Side-chain requirements for a minibinder against the AgrA LytTR domain

The target is the LytTR-type DNA-binding domain of accessory gene regulator protein A (AgrA), a quorum-sensing regulator of Staphylococcus aureus. The site lies mostly on strands and loops, where aromatic side chains sit among polar and charged ones.

Target sequence: IELKRGSNSVYVQYDDIMFFESSTKSHRLIAHLDNRQIEFYGNLKELSQLDDRFFRCHNSFVVNRHNIESIDSKERIVYFKNKEHCYASVRNVKKI

Starting design, a helical minibinder of 84 residues: QLSEEEVKRVVAEAADNDDAKLLKMIFSKLRRRPSSEPAAEITRVYYDLEDEKSKKKRQKLKKKLKKLVSEHPELLQDIIEEEQ

In silico complex, binder last:
Amino acid sequence: IELKRGSNSVYVQYDDIMFFESSTKSHRLIAHLDNRQIEFYGNLKELSQLDDRFFRCHNSFVVNRHNIESIDSKERIVYFKNKEHCYASVRNVKKI
Amino acid sequence: QLSEEEVKRVVAEAADNDDAKLLKMIFSKLRRRPSSEPAAEITRVYYDLEDEKSKKKRQKLKKKLKKLVSEHPELLQDIIEEEQ
Repeated sequence: IELKRGSNSVYVQYDDIMFFESSTKSHRLIAHLDNRQIEFYGNLKELSQLDDRFFRCHNSFVVNRHNIESIDSKERIVYFKNKEHCYASVRNVKKI
Repeated sequence: QLSEEEVKRVVAEAADNDDAKLLKMIFSKLRRRPSSEPAAEITRVYYDLEDEKSKKKRQKLKKKLKKLVSEHPELLQDIIEEEQ
């Protein structure tokens, strides 16, 4: 996958990514890798359509199902192999 | 040095004015820190608010967010100070 950053791009494998989240900056997302974060231009809906592993679990998050370590269904927290976490909406947590 | 009352005011105004950028900056940083039980509850309420489209339900979540922050303003002091 190409993560476009204006004048340059970063190329990563799908499973290098734990999850995507929306940025505070317009039209930008943050890709969470094992030990770094990459801000890039994109939209969460388009990313969720690339592959079944990418699931829009929340308005602000697209998770990579392959890198989920565990899910706390009560609190709706998704934990990743790199020890980061994100949140799932009530309507989506059971569909992960 | 921000006072606890100033922290409460910053969050209340951001929530009431729908300052999505400021709210996201504050609570995404809280999410990334080592968790306490109050911090986890505040973070979950924020992300529920960000995901909610109903005006009525959003207002209830804003009220809950402001209440939780008023009970634990110390969790946000350094985060909000960094942005000022």

All structures and effects on binding described here are computed predictions, not measurements. Each round edits the best design so far, called the reference, and is compared with it.

In round 1, R32Q+D51E leaves predicted affinity about the same. On binder helix 2, Gln32 trades a salt bridge with target Glu21 for a hydrogen bond to Gln37. On helix 3, Glu51 loses the salt bridge to target Arg91 but adds contact with Asn59. Neither bridge appears essential.

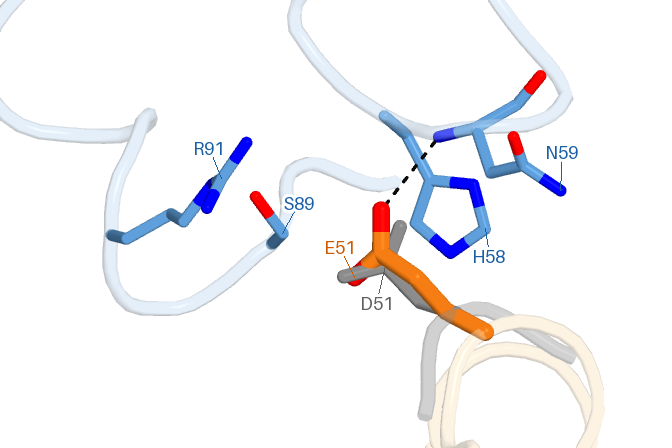
D51E with target His58, Asn59, Ser89 and Arg91, showing the old side chain in gray, the new in orange and target residues in blue. Here and below, any dashes link polar atoms that lie close in one sampled model; some don't hold up in repeat predictions, and the text doesn't count them.

Round 2 tests R31Y on helix 2, with no appreciable predicted change. Tyrosine gives up arginine's salt bridge to target Glu21 but still lies against Phe61, His85 and Tyr87, suggesting that covering these rings matters more than charge.

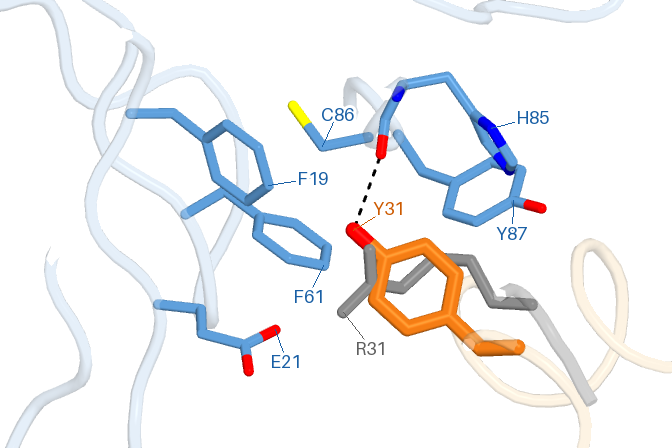
R31Y with target Glu21, Phe61, His85 and Tyr87.

D51E alone, in round 3, is predicted to be neutral, so the starting design remains the reference. Both acids touch target His58 and hydrogen-bond to the Asn59 backbone, and glutamate's added contact with Asn59 may offset the lost Arg91 bridge.

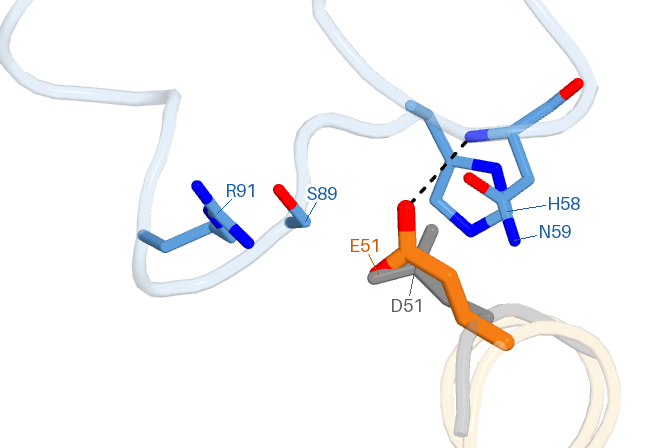
D51E with target His58, Asn59, Ser89 and Arg91.

Round 4 introduces A40L on helix 3, which is predicted to strengthen binding. Alanine only grazes target Tyr87, whereas leucine rests against Ile77 and His85 and forms a backbone hydrogen bond with Tyr87. The larger nonpolar side chain probably buries surface that a methyl group cannot reach. Leu40 joins the reference.

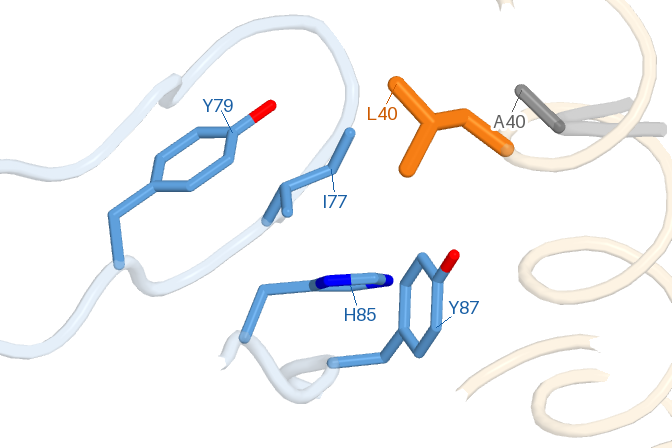
A40L with target Ile77, Tyr79, His85 and Tyr87.

In round 5, D48N on helix 3 brings a large predicted loss. The salt bridge to target Arg76 becomes a hydrogen bond. Because asparagine is nearly the same size as aspartate, the missing negative charge is the likely cause.

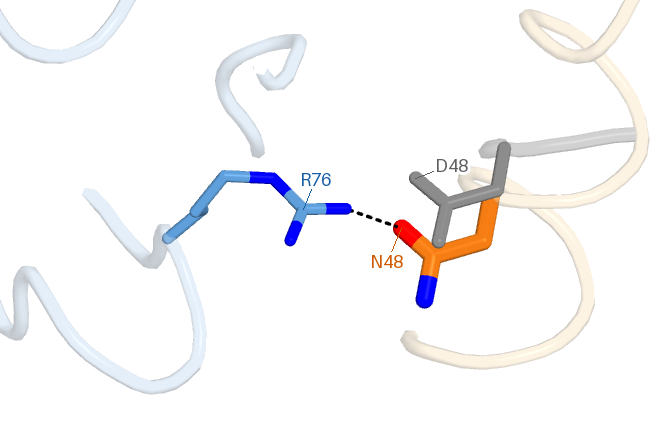
D48N with target Arg76.

K21L+E50Y, in round 6, is predicted to weaken binding. Leu21 on helix 2 settles against target Thr24, which lysine only brushes in the reference. Tyr50 on helix 3 lies along target His58, Asn59 and Ser60 but lacks glutamate's hydrogen bond to Ser60. Added contact may not repay that loss, although neither edit is isolated.

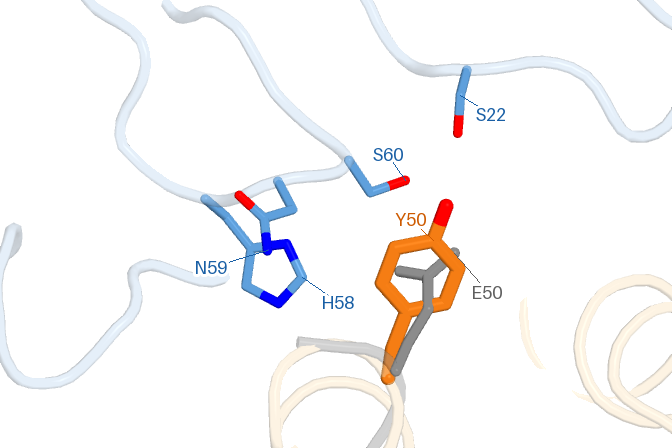
E50Y with target Ser22, His58, Asn59 and Ser60.

With D48Y+D51S in round 7, predicted affinity decreases sharply. Tyr48 hydrogen-bonds to target Glu75 and leans on Arg76 without pairing with its charge. Ser51 still touches target His58 but loses the bond to the Asn59 backbone. The result fits a need for charge at binder position 48, though either edit could contribute.

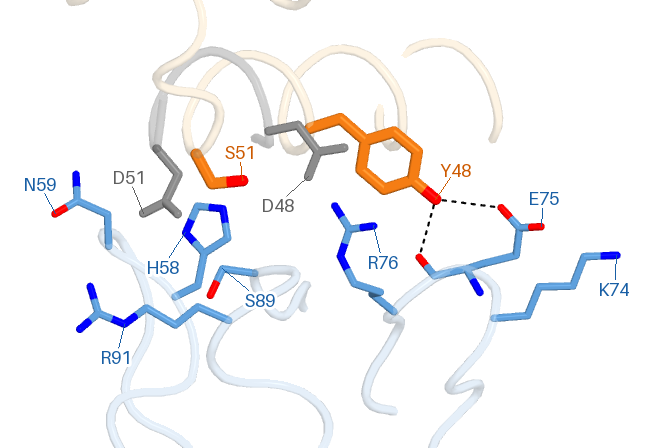
D48Y+D51S with target His58, Asn59, Glu75 and Arg76.

Round 8 makes Y47N on helix 3 and is predicted to impair binding severely. Tyrosine lies among target His58, Phe61 and Tyr87. Asparagine keeps the backbone hydrogen bond to His58 and touches the other two, but no longer nestles against the histidine. A small amide is presumably a poor substitute for a broad ring in this aromatic cluster.

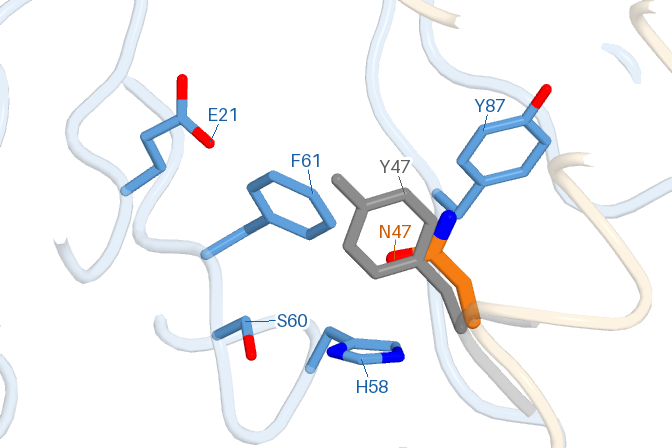
Y47N with target His58, Phe61 and Tyr87.

In round 9, V11F+K55D gives a predicted loss. These positions, on helices 1 and 4, have no persistent target contact before or after. Binder Leu40 and Thr43 lose hydrogen bonds to target Tyr87, so the effect may be indirect, but the contacts do not establish a cause.

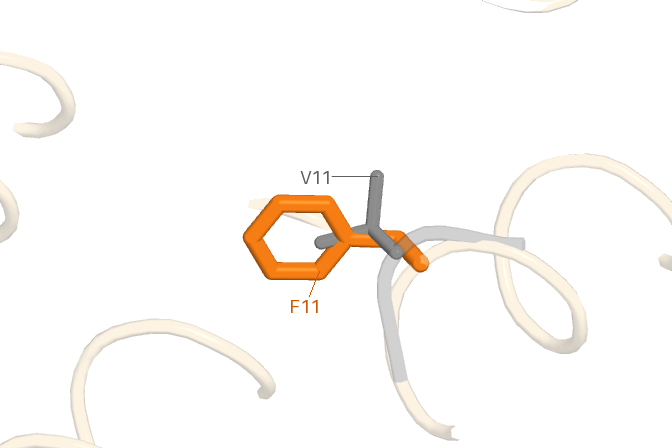
V11F, with no target residue near enough to draw.

Y47N+E50W, in round 10, produces a large predicted loss. The binder cannot be placed reliably on the target, so its new contacts are unknown. Removing Tyr47 is already very costly alone, which leaves the effect of Trp50 unresolved.

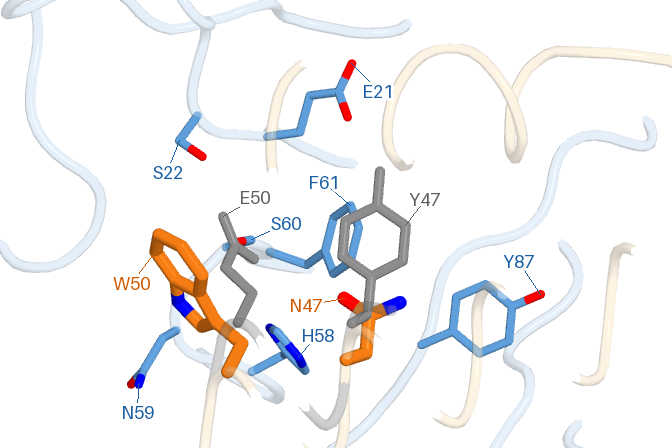
Y47N+E50W with target His58, Ser60, Phe61 and Tyr87.

Round 11 tests R31V, and predicted affinity decreases. Valine retains contact with target His85 but loses Glu21, Phe61 and Tyr87. Since tyrosine is tolerated here without the salt bridge, valine's short reach toward the rings is the likelier explanation.

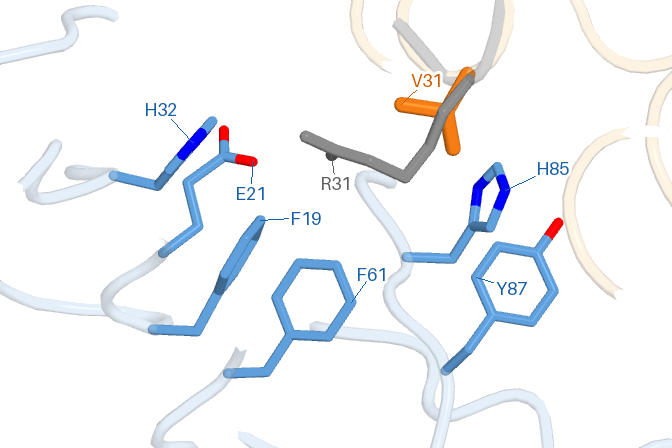
R31V with target Glu21, Phe61, His85 and Tyr87.

In round 12, R32Q+T43G is predicted to improve binding. Gln32 again exchanges target Glu21 for Gln37. On helix 3, Thr43 presses against target Tyr87 and hydrogen-bonds to it, while glycine scarcely meets it. Less bulk may let the helix sit more comfortably over the ring, but neither edit can be credited alone. Both enter the reference.

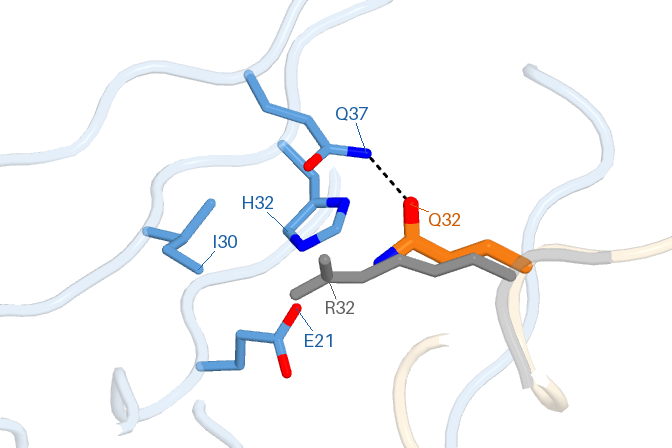
R32Q with target Glu21, Ile30, His32 and Gln37.

Round 13 applies D51E to this reference, with essentially no predicted effect. Aspartate here contacts only target His58, while glutamate adds hydrogen bonds to Ser89 and the Asn59 backbone. Such bonds may do little more than replace those made with water.

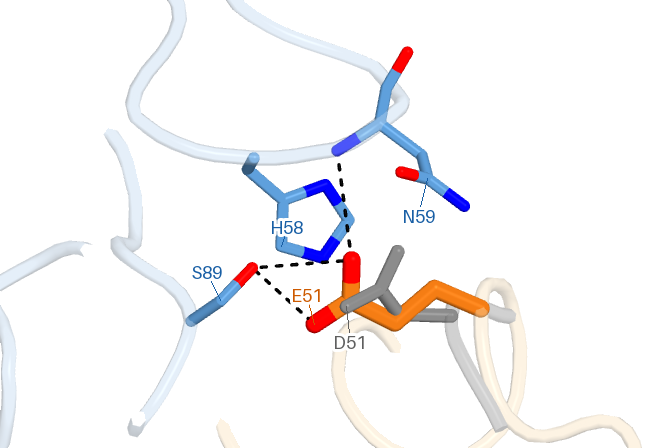
D51E with target His58, Asn59 and Ser89.

G43V, in round 14, is predicted to weaken binding. Valine restores close contact with target Tyr87, while binder Lys21 loses touch with target Thr24 and binder Lys24 loses its bond to target Ser60. Valine and threonine both branch near the backbone, and such bulk may hold the binder in a less favorable position.

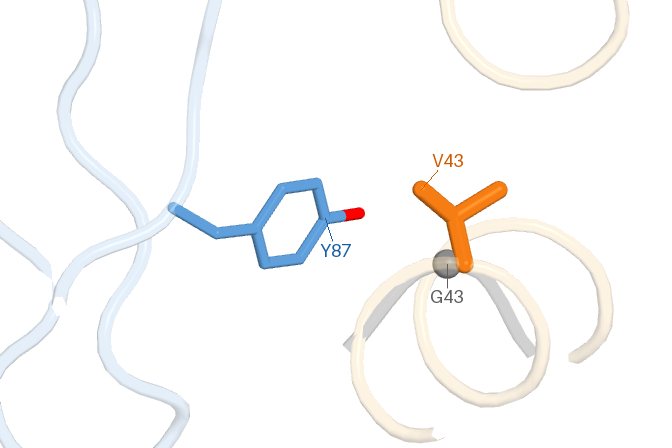
G43V with target Tyr87.

In round 15, P34S+D51E yields a slight predicted gain. In a binder loop, Ser34 lightly brushes target His85, where proline has no lasting contact, and Glu51 again reaches target Asn59 and Ser89. Because D51E alone is neutral, a more flexible loop may contribute, though P34S is not tested separately. Both edits are carried forward.

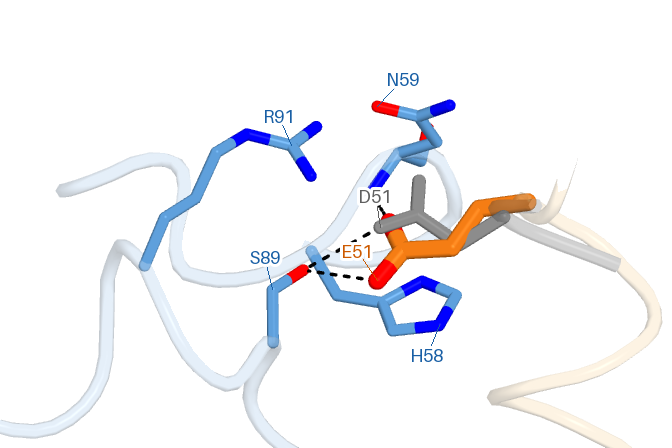
D51E with target His58, Asn59, Ser89 and Arg91.

Round 16, E51D+K63Q, leaves predicted binding about level and the reference unchanged. Asp51 keeps only its contact with target His58, and position 63 on helix 4 has no steady partner as either residue. Glutamate's extra bonds again seem to matter little.

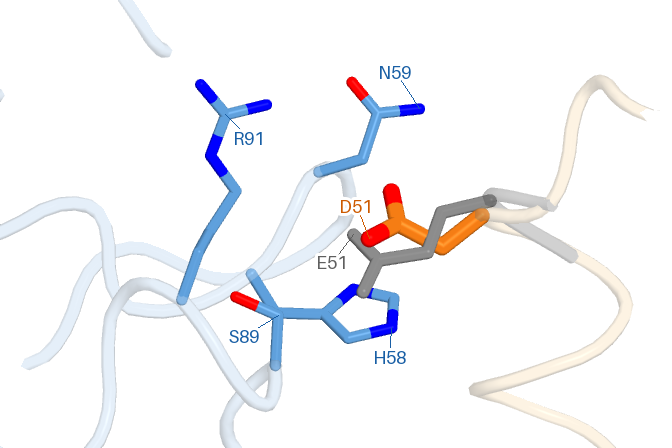
E51D with target His58, Asn59, Ser89 and Arg91.

In round 17, D19E makes no clear difference to predicted affinity and is not retained. The edit preserves the charge of a binder loop residue that does not consistently engage the target in either form.

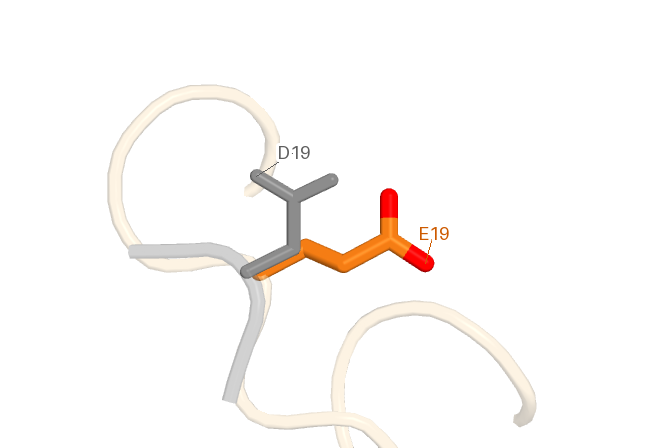
D19E, with no target residue near enough to draw.

The best design overall is the reference from round 15, carrying R32Q+P34S+A40L+T43G+D51E. It is predicted to bind far more strongly than the starting design, and its interface is modelled with confidence.

Final sequence: QLSEEEVKRVVAEAADNDDAKLLKMIFSKLRQRSSSEPALEIGRVYYDLEEEKSKKKRQKLKKKLKKLVSEHPELLQDIIEEEQ

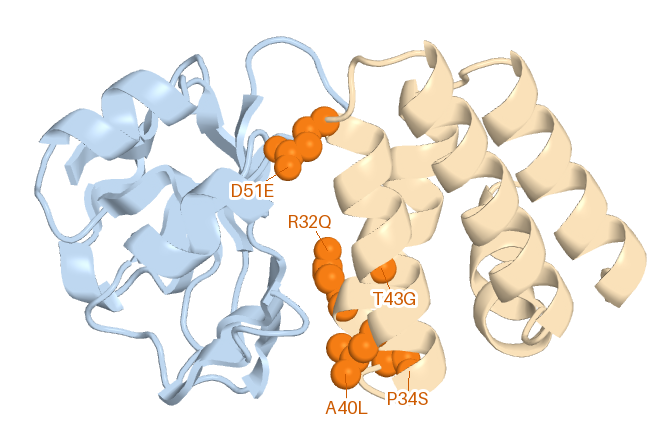
The final complex, with the target in pale blue, the binder in pale orange and side chains that differ from the start as orange spheres.

The predictions favor an interface carried by binder helix 3 and supported by helix 2. The strongest preferences are for an aromatic ring at binder position 47, among target His58, Phe61 and Tyr87, and a negative charge at position 48, facing target Arg76. Binder position 40 benefits from a nonpolar side chain large enough to reach target Ile77 and His85. Position 31 suits arginine or tyrosine, either of which spans the target's nearby rings.

Glycine is favored at binder position 43, as tested alongside Gln32. Position 51 accepts either acid, with a slight predicted advantage for Glu51 combined with Ser34. The changes to avoid are neutralizing Asp48, placing small side chains at 47 or 31, and putting branched bulk at 43. Additional contacts alone are a poor guide to predicted affinity at this site.